The binder covers a surface of a PAAR domain-containing protein where an exposed strand edge lies among hydrophobic loop residues and the faces of nearby helices.

Target sequence: MNSYMTSPIFLHELPIEQLQQMSQEDIEQTLKAEQLYFQHRPKAMYYLAVNGSKTKQGGLVKASATQGKIGDLSIARIGDDVIYADGTIAKIISGAGKVCIVEGLSAALVGSQLDNGDEIIDSPNRTVAINIFKGETLPEGFLIPEGTDHG

Starting minibinder, 75 residues: RKPHRIDFTGLPPSRQIDVKVKVYSKFYLVDSEEEIEDALDEAEEILEENEDEYDAMLVEIKVNGKLKPYLLIFD

All structures and outcomes here are computed, and none is confirmed by experiment. Each mutant makes its swaps in the binder, starting from the best design so far, and is compared with that design.

The first mutant combines p.Leu11Phe, at a loop residue resting on target Val99, with p.Leu58Ala, at a strand residue without steady target contact. Predicted affinity is essentially unchanged, and neither swap is kept. Phe11 also reaches target Pro139, but backbone hydrogen bonds are both gained and lost elsewhere, perhaps cancelling out.

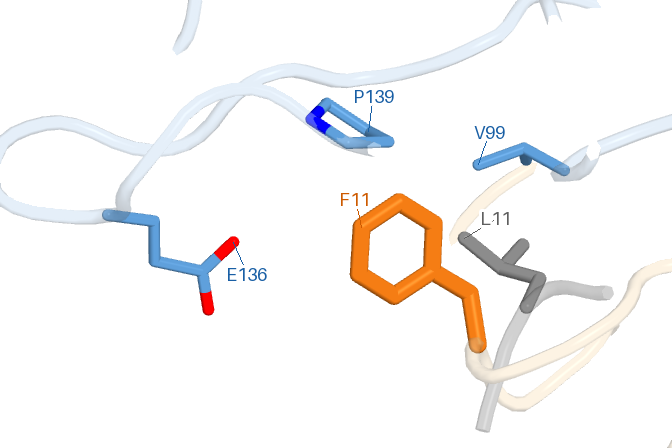
The p.Leu11Phe swap, old side chain gray and new orange, with target Val99, Glu136 and Pro139 in blue. In every panel, a dashed line is a polar contact in that particular model; a bond that most other predictions lack is treated as absent in the text.

Next, p.Arg15Leu replaces a loop arginine that touches target Phe38 and Phe133 and forms a salt bridge with Glu136, while p.Ser25Pro alters a strand residue against target Leu31. The pair is expected to help and is carried forward. Leu15 settles on target Ile132 and Pro139; Pro25 meets target Glu28 and Leu31, its backbone hydrogen-bonding to Gln24. The new packing may outweigh the lost salt bridge, though neither swap can be credited alone.

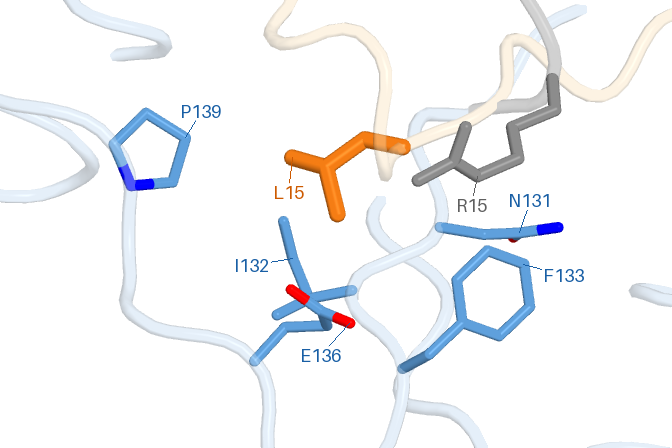
The p.Arg15Leu swap near target Ile132, Phe133, Glu136 and Pro139, with the old binder laid onto the new pose.

Binder Phe8 lies against target Val99, Cys100 and Ile130. One mutant enlarges it through p.Phe8Trp and adds p.Glu60Asp, p.Ile73Val and p.Phe74Leu at positions that only graze the target. Predicted affinity decreases sharply, and the swaps are dropped. The binder cannot be placed reliably; tryptophan may be too bulky, but the other swaps could share responsibility.

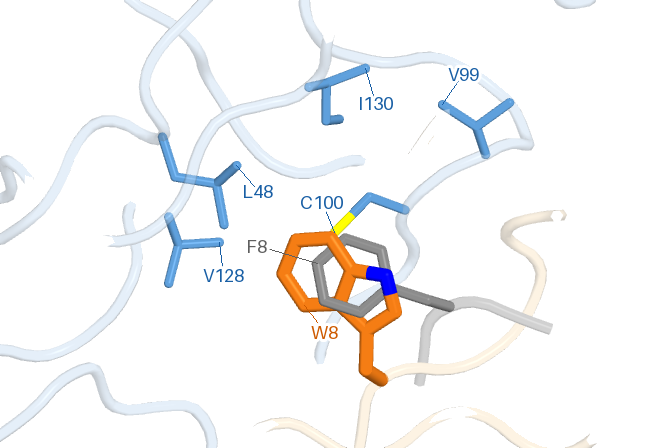
The p.Phe8Trp swap among target Leu48, Val99, Cys100, Val128 and Ile130.

In p.Asp18Val with p.Asp75Tyr, the binder gives up a strand aspartate that pairs with the backbone of target Ala129 and hydrogen-bonds to Asn131, and a terminal one beside target Gly71 and Asp72. This mutant is expected to hurt and is set aside. Its position on the target is uncertain, though valine's inability to form side-chain hydrogen bonds may matter.

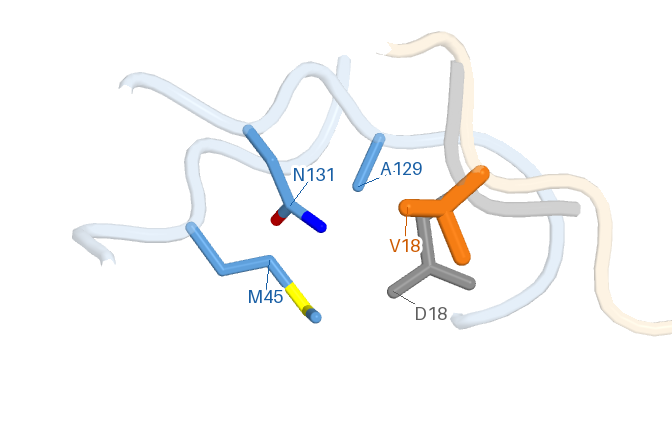
The p.Asp18Val swap beside target Met45, Ala129 and Asn131.

Another mutant joins p.Leu15Ile, at the contact with target Ile132 and Pro139, to p.Gln16Tyr, where glutamine touches target Phe38 and Phe133 and pairs with the backbone of Asn131. It is predicted to diminish binding and is not kept. Both new side chains touch more of the target, but binder Asp18 and Leu29 lose packing, suggesting that local gains disturb the wider fit.

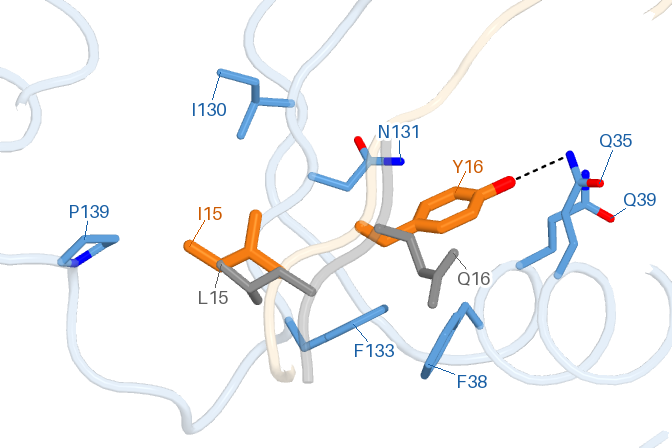
The p.Gln16Tyr and p.Leu15Ile swaps with target Gln35, Phe38, Ile130, Phe133 and Pro139.

The same glutamine changes in p.Gln16Ile, accompanied by p.Thr9Met at a loop residue that brushes target Val99. Predicted affinity decreases greatly, so both are discarded. No dependable complex emerges to show why.

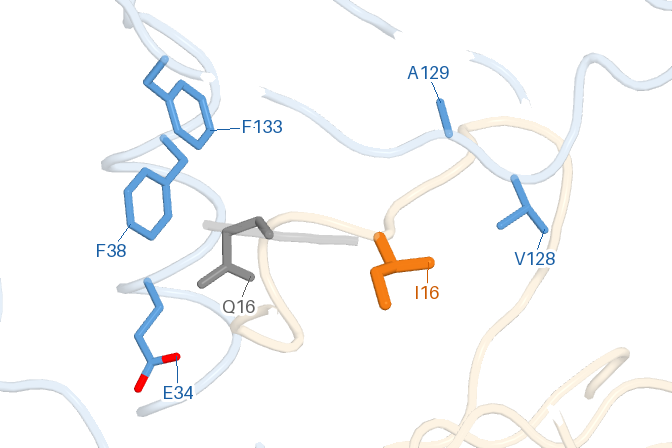
The p.Gln16Ile swap, laid onto the earlier pose, near target Glu34, Phe38 and Phe133.

Binder Asp7 packs against target Ile101 and pairs with its backbone, while binder Glu60 skims target Leu11 and Leu31. Changing them by p.Asp7Glu and p.Glu60Asn is expected to hurt, and both originals stay. Glu7 loses the backbone bond, which new bonds from binder Thr9 to target Lys98 and Val99 apparently fail to offset.

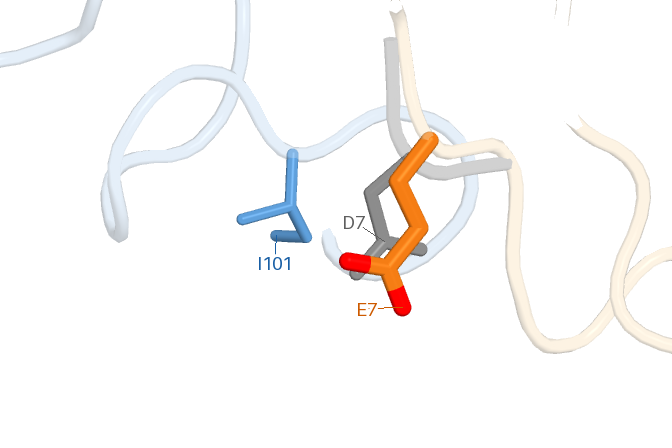
The p.Asp7Glu swap next to target Ile101.

The next mutant carries p.Lys62Asn, shortening a strand residue that leans on target Leu19, and p.Asp75Gln, neutralizing a side chain near target Asp72. It is predicted to diminish binding markedly and is dropped. With no trustworthy placement, loss of lysine's long aliphatic stem is only a possible cause.

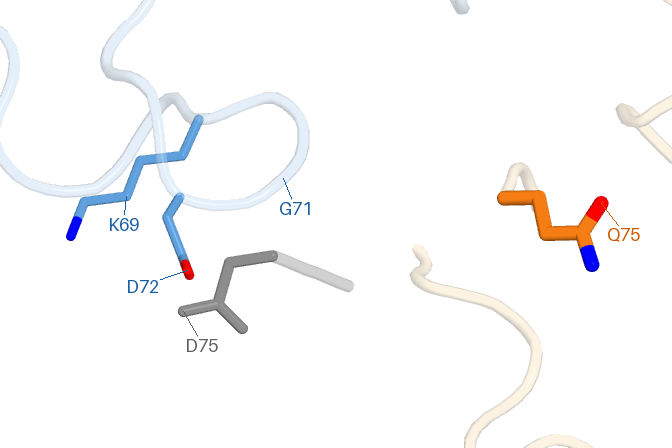
The p.Asp75Gln swap, laid onto the earlier pose, by target Lys69, Gly71 and Asp72.

On its own, p.Lys62Tyr replaces that same lysine against target Leu19. Predicted affinity increases, making this the best design so far. Tyr62 lies against target His12, while binder Leu29 picks up target Leu19 and binder Asp18 picks up target Met45. An aromatic ring plausibly gives histidine a broader, firmer partner than a flexible lysine does.

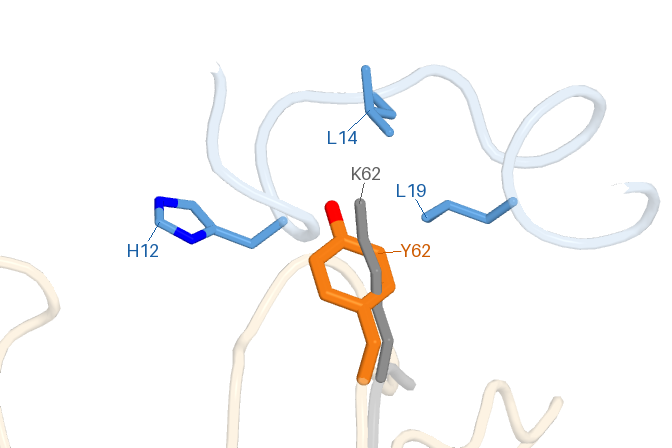
The p.Lys62Tyr swap with target His12, Leu14 and Leu19.

Then p.Asp18Leu replaces the aspartate that touches target Met45 and Ala129 and bonds to Asn131, and p.Lys26His alters a faint contact with target Gln24. Together they are expected to hurt badly, and neither is retained. The modelled arrangement is unreliable, but a nonpolar residue at binder position 18 is again a suspect.

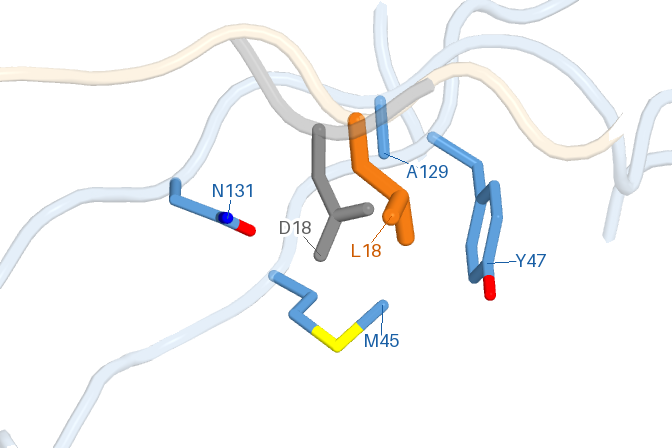
The p.Asp18Leu swap among target Met45, Tyr47, Ala129 and Asn131.

On the binder's last strand, p.Leu71Phe enlarges a residue resting on target Val128, and p.Ile73Gly removes a side chain lightly touching target Lys69, Ile70, Thr127 and Val128. Predicted affinity decreases steeply, and the mutant is discarded. No clear binding mode remains; crowding by phenylalanine or loosening of the strand by glycine could be responsible.

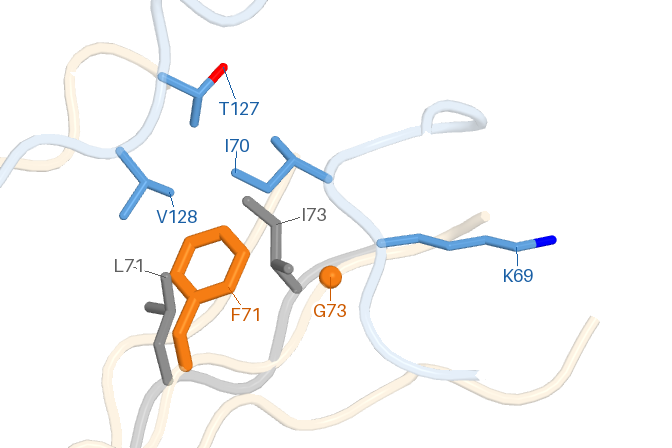
The p.Leu71Phe and p.Ile73Gly swaps opposite target Lys69, Ile70, Thr127 and Val128.

The single swap p.Asp18Asn removes the charge from the binder's hydrogen-bond partner for target Asn131. It is predicted to diminish binding and is not adopted. Asn18 keeps the backbone pairing and the packing on target Met45 and Ala129 but loses the bond to Asn131, a likely part of the cost.

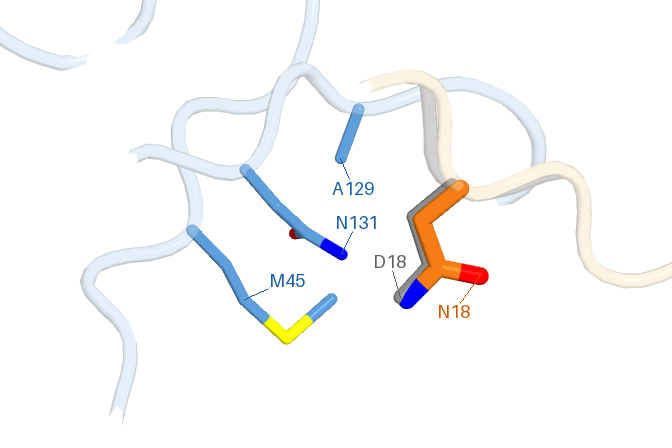
The p.Asp18Asn swap facing target Met45, Ala129 and Asn131.

The following mutant repeats p.Asp18Asn alongside p.Thr9Ser, p.Lys20Gly and p.Tyr24Lys. Binder Lys20 packs against target Thr127 and pairs with its backbone; Thr9 grazes target Val99, and Tyr24 target Gln24 and Glu28. The combination is predicted to boost binding, and all four swaps are kept. Lys24 forms a salt bridge with target Glu28, Gly20 preserves the backbone bond, and Asn18 still lacks its bond to target Asn131. The charge pair or glycine's backbone freedom may compensate.

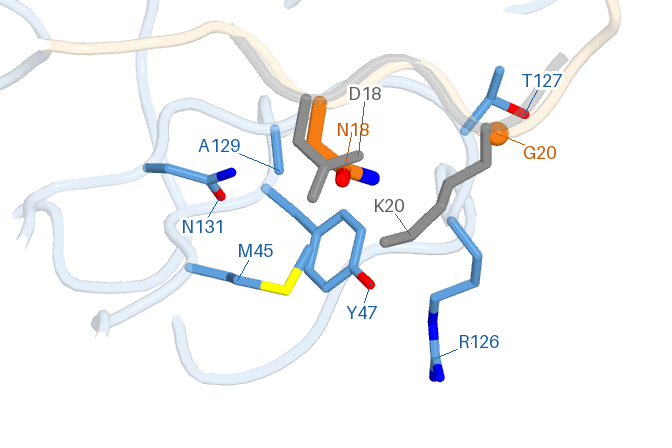
The p.Asp18Asn and p.Lys20Gly swaps along target Thr127, Ala129 and Asn131.

With p.Asp7Leu, a hydrophobic residue replaces the aspartate paired with the backbone of target Ile101. Predicted affinity decreases severely, so Asp7 stays. The binder no longer docks convincingly. Leucine could make the same backbone bond, so the known contacts do not explain the loss.

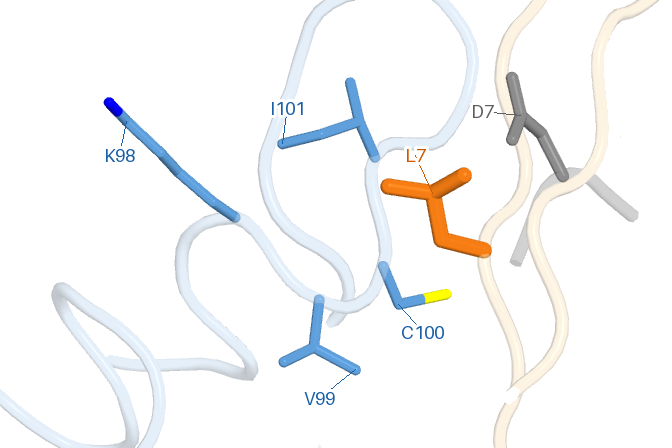
The p.Asp7Leu swap beside target Lys98, Val99, Cys100 and Ile101.

Two strand positions change in p.Arg5Met and p.Ile17Val: the arginine has no steady target contact, and the isoleucine just reaches target Ala129. This mutant is expected to help and becomes the best design so far. Neither new residue touches much, but binder Asn18 now packs against target Asn131 and hydrogen-bonds to it. The paired strands may sit together better, even though binder Glu60 comes near the like charge of target Glu34.

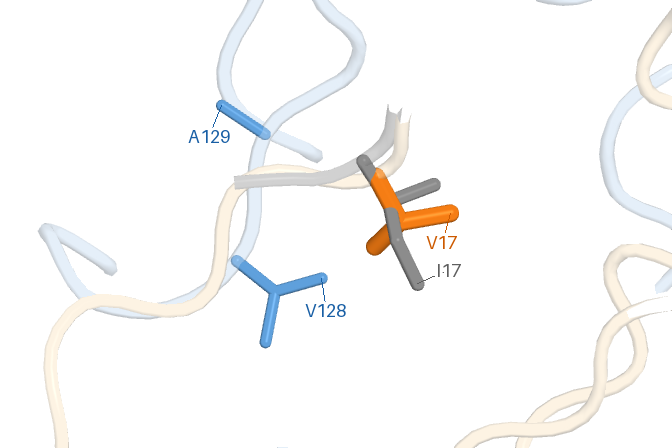
The p.Ile17Val swap by target Val128 and Ala129.

A further mutant makes p.Ile6Phe at the contact with target Ile70 and Ile75, p.Pro25Ile against target Leu31, p.Glu60Asp near target Glu34, and p.Ile73Ala at the fringe of target Thr127 and Val128. It is predicted to diminish binding greatly and is dropped. Its geometry is too uncertain to single out a cause.

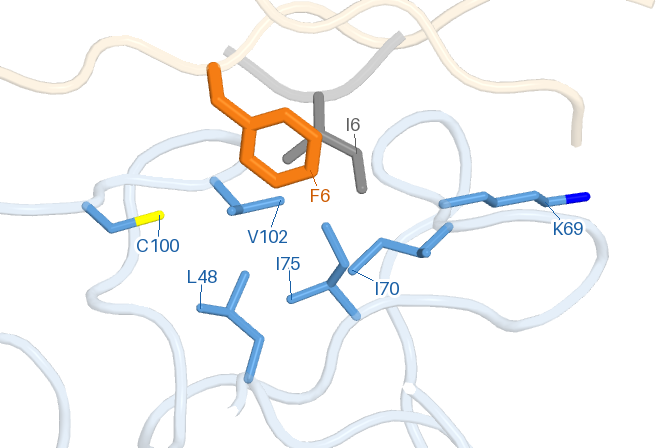
The p.Ile6Phe swap among target Leu48, Ile70, Ile75 and Cys100.

The best design overall carries p.Arg5Met, p.Thr9Ser, p.Arg15Leu, p.Ile17Val, p.Asp18Asn, p.Lys20Gly, p.Tyr24Lys, p.Ser25Pro and p.Lys62Tyr. Its interface is confidently modelled, and its predicted affinity is far above that of the start.

Final sequence: RKPHMIDFSGLPPSLQVNVGVKVKPKFYLVDSEEEIEDALDEAEEILEENEDEYDAMLVEIYVNGKLKPYLLIFD

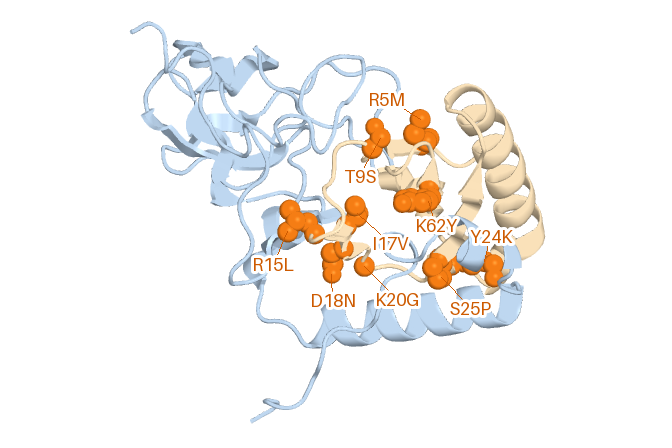
The final complex, target pale blue and binder pale orange, with side chains that differ from the start as orange spheres.

The predictions favor a binder that pairs its backbone with the target's: positions 16, 18 and 20 with target Asn131, Ala129 and Thr127, and position 7 with target Ile101. Polar side chains fare best at several of these sites, namely aspartate at 7, glutamine at 16, and aspartate or, in a suitable context, asparagine at 18. Hydrophobic packing surrounds them, with binder Ile6 on target Ile70 and Ile75, Phe8 on target Cys100 and Ile130, Phe27 on target Leu11 and Leu19, and Leu71 on target Val128.

Tyrosine at binder position 62, facing target His12, is favored in its own right. Leucine at 15 against target Ile132 and Pro139, lysine at 24 near target Glu28, and proline at 25 on target Leu31 are favored as parts of combinations. The predictions argue against leucine at 7 and, less certainly because other swaps accompany them, against nonpolar residues at 16 or 18, larger rings at 6, 8 or 71, and smaller side chains at 73.